# Fitting a minibinder to a uracil-DNA glycosylase-like protein

This site on a uracil-DNA glycosylase-like domain-containing protein poses a problem of mixed chemistry. Nonpolar side chains lie among acidic residues, basic residues and polar loops, so a binder must cover greasy surface while compensating any polar groups it takes away from water.

Target sequence: MLRGFPPVAAADTHTLILGSFPGEASLAATQYYAHPRNQFWRLLGAVLDEPLAELAYDERLRRVLAHGIGVWDVLAACTREGSLDAAIRNASPNDFASLRAHAPKLAKVCFNGKTAGRFAPVIGAAGYATLVLPSSSPANAMLSFDQKLRLWRDILT

Starting binder, 66 residues: MLEKVESLLEQLKKTDDRDEQEKIFEKLLAIMMNSPPEEGKKYGKMIFDVAHKNGLSFLITDDDDN

The two are predicted to dock like this:
């Protein structure tokens, strides 16, 4: 049974970015988006005008939180076999209702990729604004970095 | 709620239309997420097992990103 990470959120967090579940490099490092070719930190850094990809991980989190941005995933746990990301089994969702006590100002949820984005309807029905973003994963080769960034800038709108 | 999950899973198995498969899958995910934790685990196992056993794993991962 693979287990994901706790949410990165604070009392003043107004926007949360959700992925599906941490990849292998992220689990090994115990850090969100640790794969060296994942563009998450570069994209978010450009959106926030912060040098996130050049900072130590703890400082990335502090800077993101200071902008009112949180980070989490839609799944809390699953089983997965092999080197491909295709075979999620025994998936357990994260308990999003529990976030209200820690982030009562949360108003907007962005989804990093289509898999996480399948949860946008249920999150929107709970009263949050929603935005599905092109995935930061290196597997997303259909868009250039600049094309992804143009869409990622909507995190702030 | 178990009865509704089972009914939606039967509809998912019978539908050949990809748009309808995606709509049903999203309803199932909503039930999973809104359920108490122990029931959410049970429904998650049921949903993902049905998807894998019926050649619907594309619903779990993005086709365009593989």
């Amino acid at each position: 049974m693979l287990r994901g990470f706790p949410p990165v959120a604070a009392a003043d967090t107004h926007t949360l970015i959700l992925g599906s579940f941490p990849g292998e490099a992220s689990l090994a490092a115990t850090q969100y988006y640790a794969h060296p070719r994942n563009q998450f930190w570069r994209l978010l850094g450009a959106v926030l005008d912060e040098p996130l990809a050049e900072l130590a991980y703890d400082e990335r989190l502090r800077r993101v939180l200071a902008h009112g941005i949180g980070v989490w995933d839609v799944l809390a746990a699953c089983t997965r076999e092999g080197s491909l990301d295709a075979a999620i089994r025994n998936a357990s969702p994260n308990d999003f209702a529990s976030l209200r006590a820690h982030a009562p100002k949360l108003a907007k949820v962005c989804f990093n990729g289509k898999t996480a984005g399948r949860f946008a309807p249920v999150i929107g029905a709970a009263g949050y604004a929603t935005l599905v973003l092109p995935s930061s994963s290196p597997a997303n080769a259909m868009l250039s970095f600049d094309q992804k960034l143009r869409l990622w800038r909507d995190i702030l709108t | 709620m178990l009865e509704k999950v089972e009914s939606l899973l039967e509809q998912l198995k019978k539908t050949d239309d990809r748009d309808e498969q995606e709509k049903i899958f999203e309803k199932l995910l909503a039930i999973m997420m809104n359920s108490p934790p122990e029931e959410g685990k049970k429904y998650g196992k049921m949903i993902f097992d049905v998807a894998h056993k019926n050649g619907l794993s594309f619903l779990i991962t993005d086709d365009d990103d593989n």

All structures and changes in binding here come from computation, not experiment. Each mutant is built on and compared with the incumbent, the best design so far. Target residues are labelled as such; all others belong to the binder.

## p.Lys53Asp and p.Ile60Val

This mutant is predicted to bind much more tightly and becomes the incumbent. In helix 3, Lys53 has no steady partner, whereas Asp53 forms a salt bridge with target Arg89. In the tail loop, Val60 trades a backbone hydrogen bond to target Thr115 for packing against target Asp85, Ala86 and Thr115. Asp49 also gains a hydrogen bond to the backbone of target Asn90. Charge matching plausibly helps, though neither mutation is tested alone.

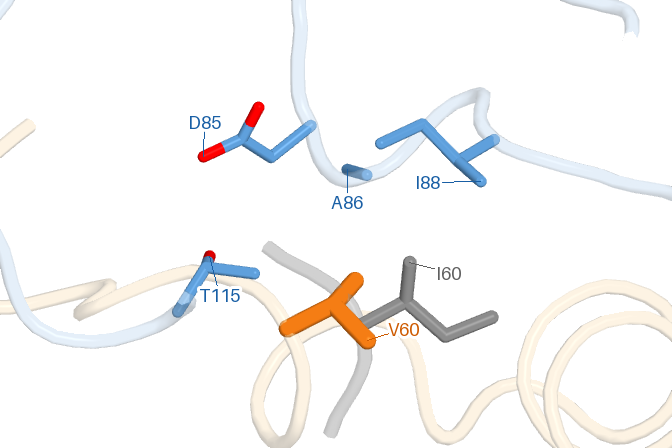
p.Ile60Val, with the old side chain gray, the new one orange, and target Asp85, Ala86, Ile88 and Thr115 blue. These views use one predicted model apiece and draw its polar contacts as dashes; a bond that most other predictions lack is treated as absent in the text.

## p.Ala30Val, p.Leu59Ile, p.Val60Ala and p.Asn66Asp

Predicted binding is greatly reduced, so the incumbent stays. Ile59 loses the backbone hydrogen bond to target Arg118, and the smaller Ala60 gives up most of valine's packing. Val30 still meets target Val122, while Asp66 only grazes target Lys114. A loosened tail may contribute, as may the lost contacts of Glu22 and Glu26 with target Arg118.

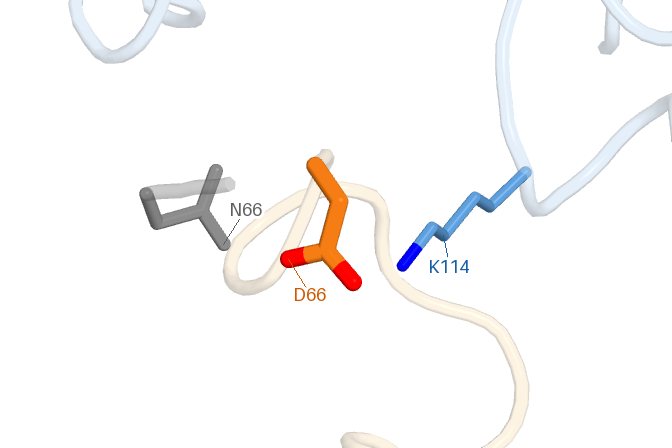
p.Asn66Asp beside target Lys114, with the old binder overlaid on the new pose.

## p.Phe48Tyr and p.Asp65Ala

The modelled interaction gets stronger, and both mutations are kept. Tyr48 in helix 3 retains packing against target Ile88 and Ala91, though not target Leu75. Ala65 brushes the target's Ser20 loop, where aspartate has no lasting contact. The binder shifts, giving up several contacts with target Arg118 while Val60 pairs backbones with target Ile88 and Asp62 hydrogen-bonds to target Ser20. The gain may come from this reseating of the tail.

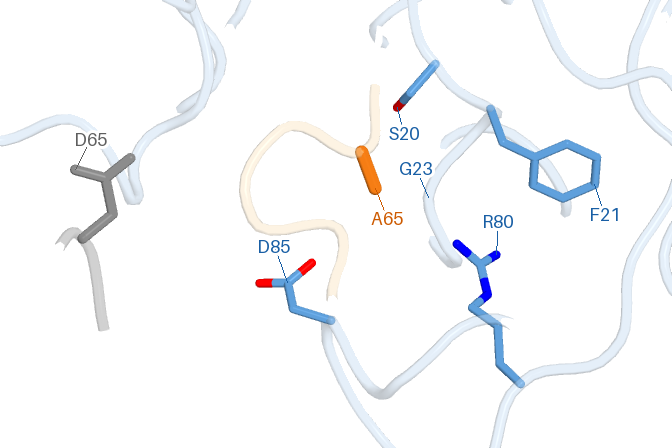
p.Asp65Ala near target Ser20, Phe21, Gly23 and Arg80, with the old binder overlaid on the new pose.

## p.His52Tyr and p.Phe58Trp

Predicted binding is essentially unchanged, and the pair is not adopted. Tyr52 exchanges histidine's hydrogen bonds to target Glu81 and Arg89 for broader packing that includes target Ala87, possibly an even trade. Either ring at loop position 58 merely skims target Arg118.

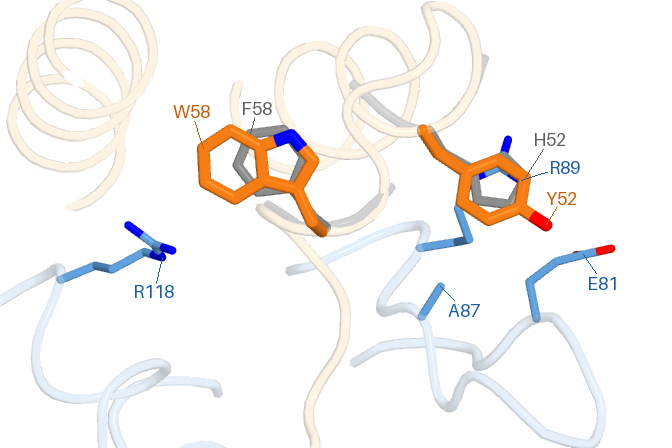
p.His52Tyr and p.Phe58Trp with target Glu81, Ala87, Arg89 and Arg118.

## p.Glu26Asp, p.Leu29Trp, p.Lys45Glu and p.Ala65Val

This mutant scores far below the incumbent and is dropped. It has no reliable placement, so only the old contacts offer clues. Leu29 in helix 2 rests against target Arg118 and Phe119, where tryptophan may be too bulky. Glu45 also reverses a charge beside target Asn90.

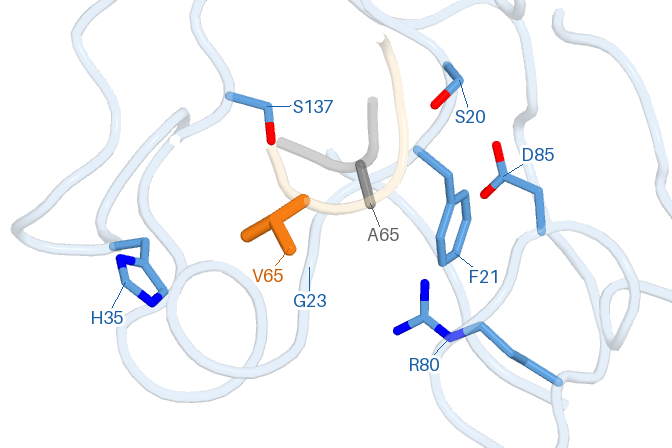
p.Ala65Val near target Ser20, Phe21, Gly23, Arg80 and Ser137.

## p.Glu26Ser, p.Leu29Tyr, p.Met33Lys and p.Val60Ala

The result is expected to be a much weaker binder and is set aside, its pose uncertain. Met33 in helix 2 covers target Phe119, Val122 and Ile123, a nonpolar patch where burying lysine's charge would be costly. Enlarging Leu29 and trimming Val60 could also hurt.

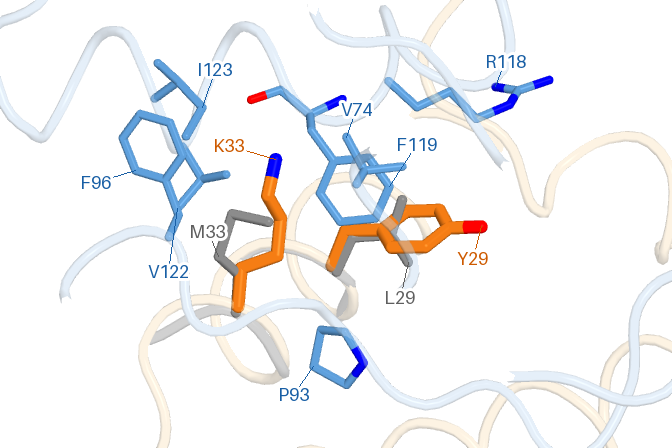
p.Met33Lys and p.Leu29Tyr overlaid on the incumbent's pose, near target Arg118, Phe119, Val122 and Ile123.

## p.Phe25Asp and p.Met32Ile

The modelled interaction gets far weaker, with no dependable structure, and the incumbent stands. Aspartate removes the ring that Phe25 lays against target Arg118, and the attraction of opposite charges apparently cannot rescue the mutant. Branched isoleucine may also fit target Pro93 and Phe119 less well than flexible Met32.

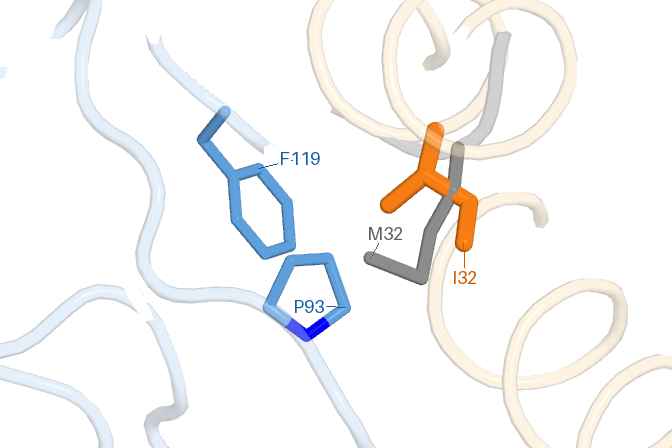
p.Met32Ile overlaid on the incumbent's pose, beside target Pro93 and Phe119.

## p.Met32Phe and p.Gly40Leu

This pair is predicted to bind much more weakly and is discarded. Met32 and helix 3's Gly40 both lie by target Pro93, the glycine only just reaching it. Enlarging both could overcrowd that spot, although there is no trustworthy pose to confirm it.

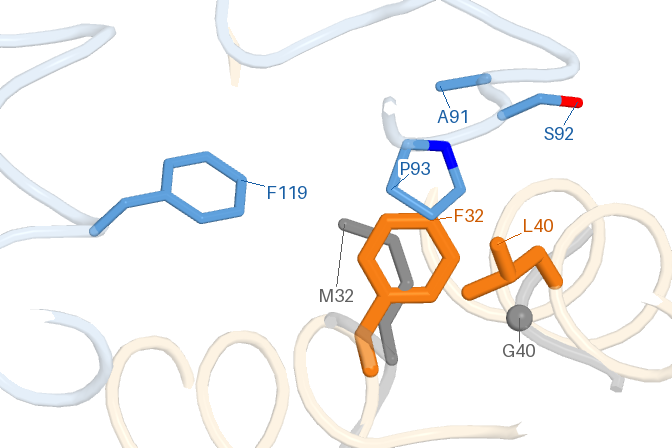
p.Met32Phe and p.Gly40Leu overlaid on the incumbent's pose, near target Ser92, Pro93 and Phe119.

## p.Glu10Lys, p.Ile31Val, p.His52Tyr and p.Ser57Lys

Predicted binding is improved, and all four mutations carry forward. Loop residue Ser57 has no stable contact, but the longer Lys57 reaches target Ala87 and forms a salt bridge with target Asp85. Tyr52 again swaps hydrogen bonds for packing, and positions 10 and 31 remain off the interface. Since the earlier mutant containing Tyr52 shows no gain, Lys57 is the likeliest contributor, though it is not isolated.

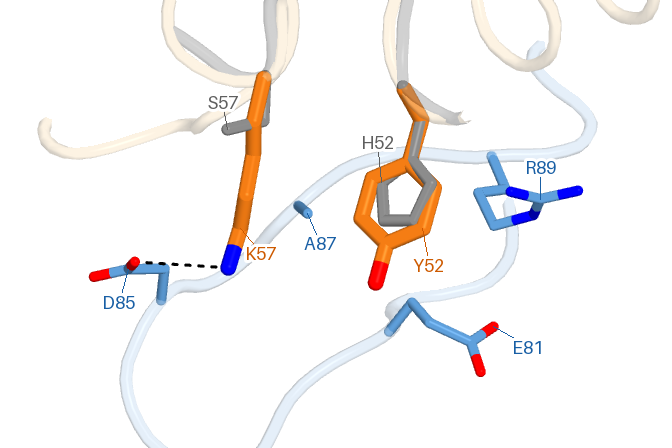
p.His52Tyr and p.Ser57Lys with target Glu81, Asp85, Ala87 and Arg89.

## p.Val60Trp and p.Ala65His

The mutant scores far below the new incumbent and is not kept. Trp60 loses the backbone pairing with target Ile88, bonding instead to target Asp85 and Thr115. His65 sits lightly by target Ser135 and Ala139, and Asp62 loses its hydrogen bond to target Ser20. The larger side chains appear to push the tail off its path.

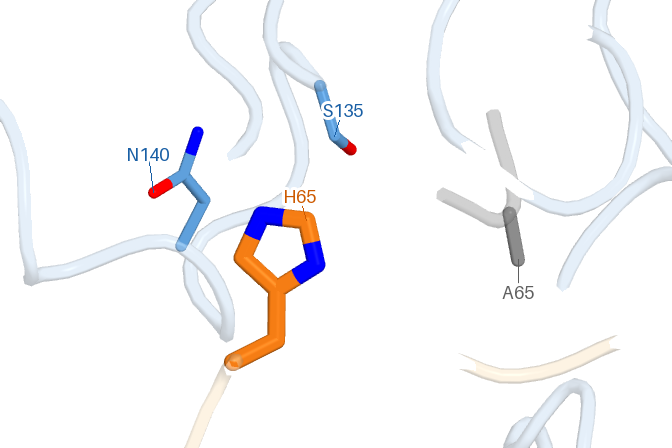
p.Ala65His near target Ser135 and Asn140, with the old binder overlaid on the new pose.

## p.Ala30Val and p.Thr61Leu

Predicted binding is sharply reduced, no convincing complex emerges, and neither mutation is retained. Ala30 sits against target Val122 and Thr61 against target Asp85. Valine may crowd the first contact, while leucine would put a larger, wholly nonpolar group beside a carboxylate.

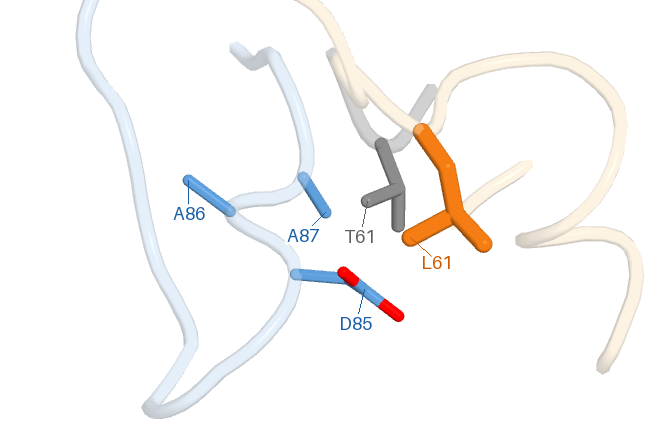
p.Thr61Leu with target Asp85, Ala86 and Ala87.

## p.Lys45Pro and p.Asp53Asn

A much weaker binder is expected, with its placement unresolved, so the incumbent remains. Lys45 hydrogen-bonds to target Asn90 and pairs backbones with target Ala91. Proline lacks the amide hydrogen and tends to distort helices, so it could disrupt both contacts. Neutral Asn53 also cannot keep the salt bridge to target Arg89.

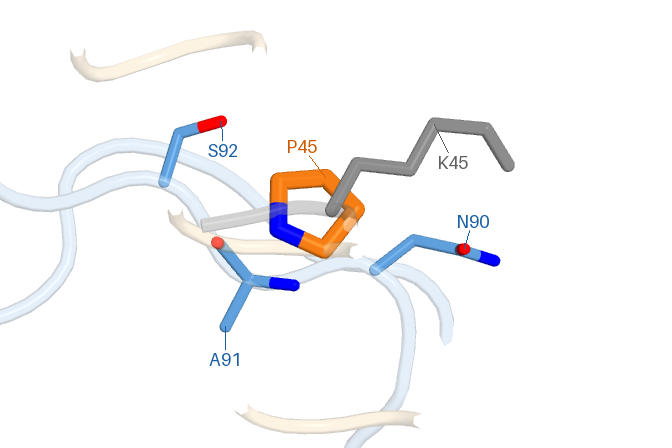
p.Lys45Pro with target Asn90, Ala91 and Ser92.

## p.Lys41Ile, p.Tyr48Trp, p.Asp53Trp and p.Asn66Val

This combination is predicted to bind far more weakly and is rejected without a settled pose. Trp53 removes the charge facing target Arg89, and Trp48 may overfill the space by target Ile88. Asn66 hydrogen-bonds to target Phe21, Ser26, Tyr33 and Asp73, partly through a side chain that valine cannot imitate. Lys41's contact with target Ser92 may suffer too.

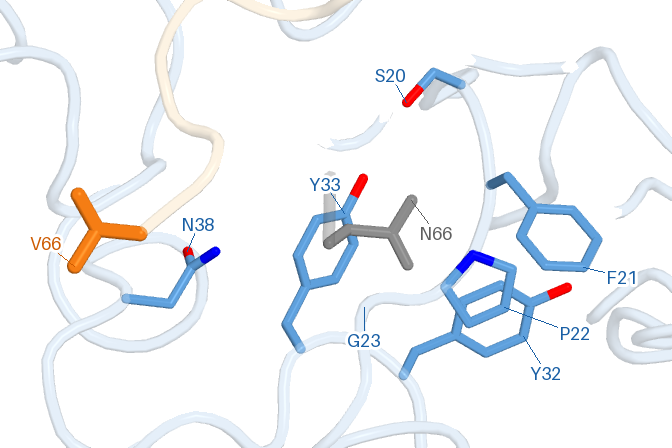
p.Asn66Val overlaid on the incumbent's pose, near target Phe21, Tyr32, Tyr33 and Asn38.

## p.Glu22Trp, p.Gly40Val, p.Lys45Ile and p.Val60Ile

The modelled interaction becomes much weaker and its geometry uncertain, leaving the incumbent in place. Tryptophan cannot reproduce Glu22's salt bridges to target Lys114 and Arg118, and isoleucine lacks Lys45's polar tip for target Asn90. Added bulk at positions 40 and 60 may compound those losses.

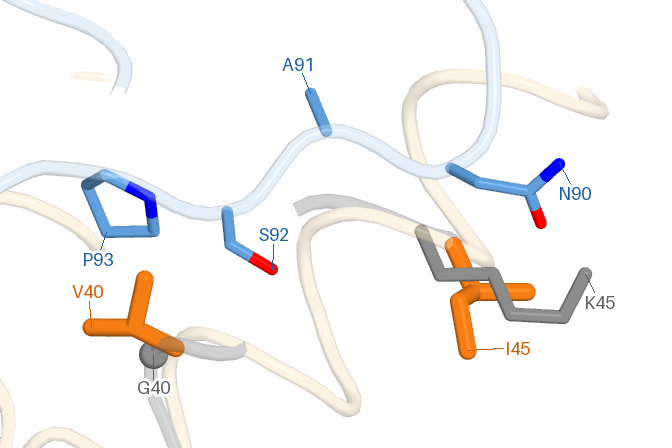
p.Lys45Ile and p.Gly40Val overlaid on the incumbent's pose, along target Asn90 to Pro93.

## p.Asn34Gln and p.Asp62Ser

This mutant scores far below the incumbent and goes no further. Ser62 keeps the backbone pairing with target Ala86 but loses aspartate's hydrogen bonds to target Ser20 and Thr115. Gln34 makes fuller contact with target Val122, while Met33 leaves target Pro93. The probable cost is at position 62, where serine seems too short to span both hydroxyl groups.

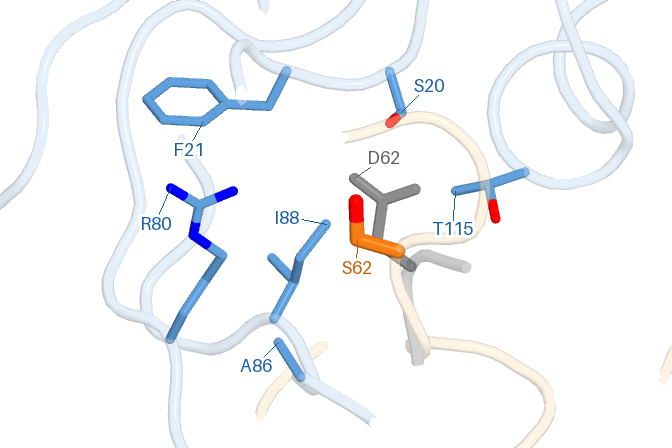
p.Asp62Ser with target Ser20, Ala86, Ile88 and Thr115.

## p.Met32Arg and p.Lys45Leu

Binding is predicted to be much weaker, with no credible pose, and the pair is dropped. The mismatches may be opposite in kind: arginine brings charge to nonpolar target Pro93 and Phe119, while leucine removes a hydrogen-bonding group from beside target Asn90.

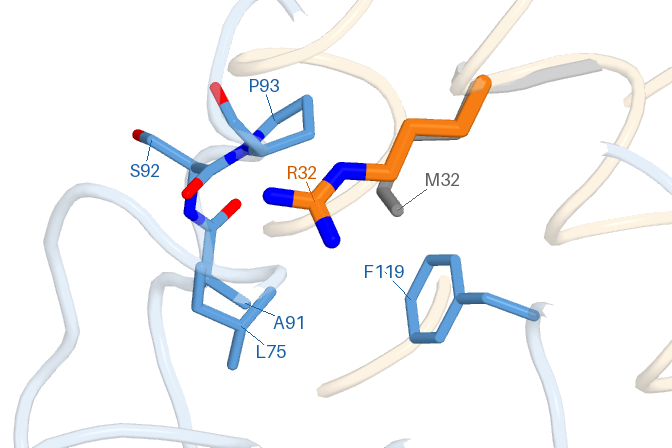
p.Met32Arg overlaid on the incumbent's pose, near target Leu75, Pro93 and Phe119.

## p.Lys45Arg and p.Asp49Asn

Predicted binding stays about level, so the incumbent is retained. Arg45 preserves the backbone pairing with target Ala91 but loses the hydrogen bond to target Asn90. Asn49 gives up a salt bridge to target Arg89 and adds a hydrogen bond to target Asn90. These polar exchanges may roughly cancel.

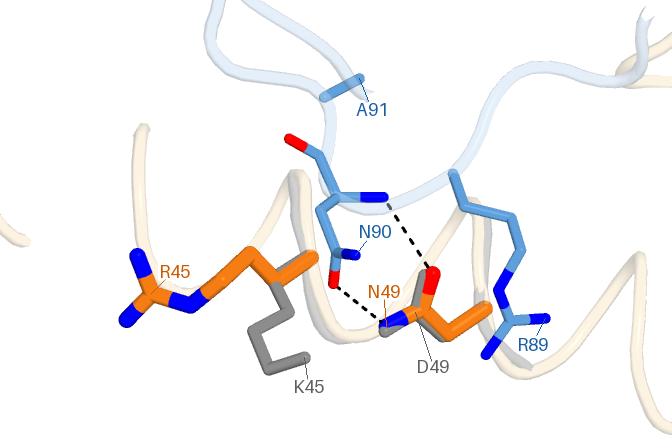
p.Asp49Asn and p.Lys45Arg with target Arg89, Asn90 and Ala91.

## p.Tyr48Met, p.Thr61Val, p.Asp63Gln and p.Asp64His

This mutant is expected to be a far weaker binder, cannot be placed reliably, and is not adopted. Asp64 hydrogen-bonds to target Lys114, Thr115 and Ser135, a network that histidine is unlikely to reproduce. The other mutations remove Tyr48's ring, Thr61's hydroxyl and Asp63's charge, so the cause cannot be assigned.

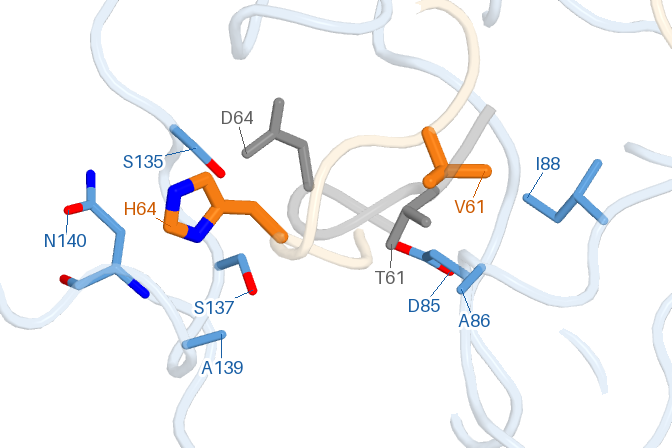
p.Asp64His and p.Thr61Val near target Asp85, Ala86, Ser135 and Ser137.

## What this target wants from a binder

The best design carries p.Glu10Lys, p.Ile31Val, p.Phe48Tyr, p.His52Tyr, p.Lys53Asp, p.Ser57Lys, p.Ile60Val and p.Asp65Ala. It is predicted to bind much more tightly than the starting binder, through a confidently modelled interface.

Final sequence: MLEKVESLLKQLKKTDDRDEQEKIFEKLLAVMMNSPPEEGKKYGKMIYDVAYDNGLKFLVTDDDAN

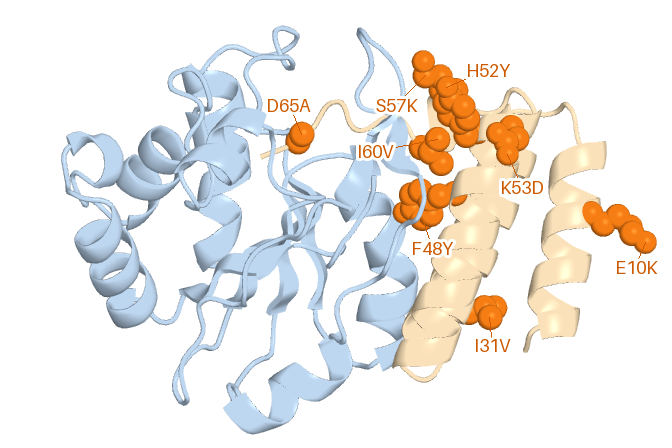
The final complex, with the target pale blue, the binder pale orange and the mutated side chains as orange spheres.

On helix 2, the predictions favor nonpolar Leu29, Ala30, Met32 and Met33 over target Pro93, Phe119 and Val122, flanked by aromatic Phe25 and acidic Glu22 at target Arg118. On helix 3, they favor a long polar residue at 45 by target Asn90, Tyr48 against target Ile88 and Ala91, and an acid at 53 facing target Arg89. Positions 45, 49 and 52 appear to tolerate conservative exchanges.

In the tail, the models favor a positive charge at 57 beside target Asp85, compact Val60 and Ala65, and short hydrogen-bonding side chains at Asp62, Asp64 and Asn66. Because mutations always come in groups, these preferences are inferences. Taken together, the predictions argue against putting charge on the nonpolar patch, adding bulk at positions 29, 30, 40 or 60, placing proline in helix 3, and stripping the tail of its hydrogen bonds.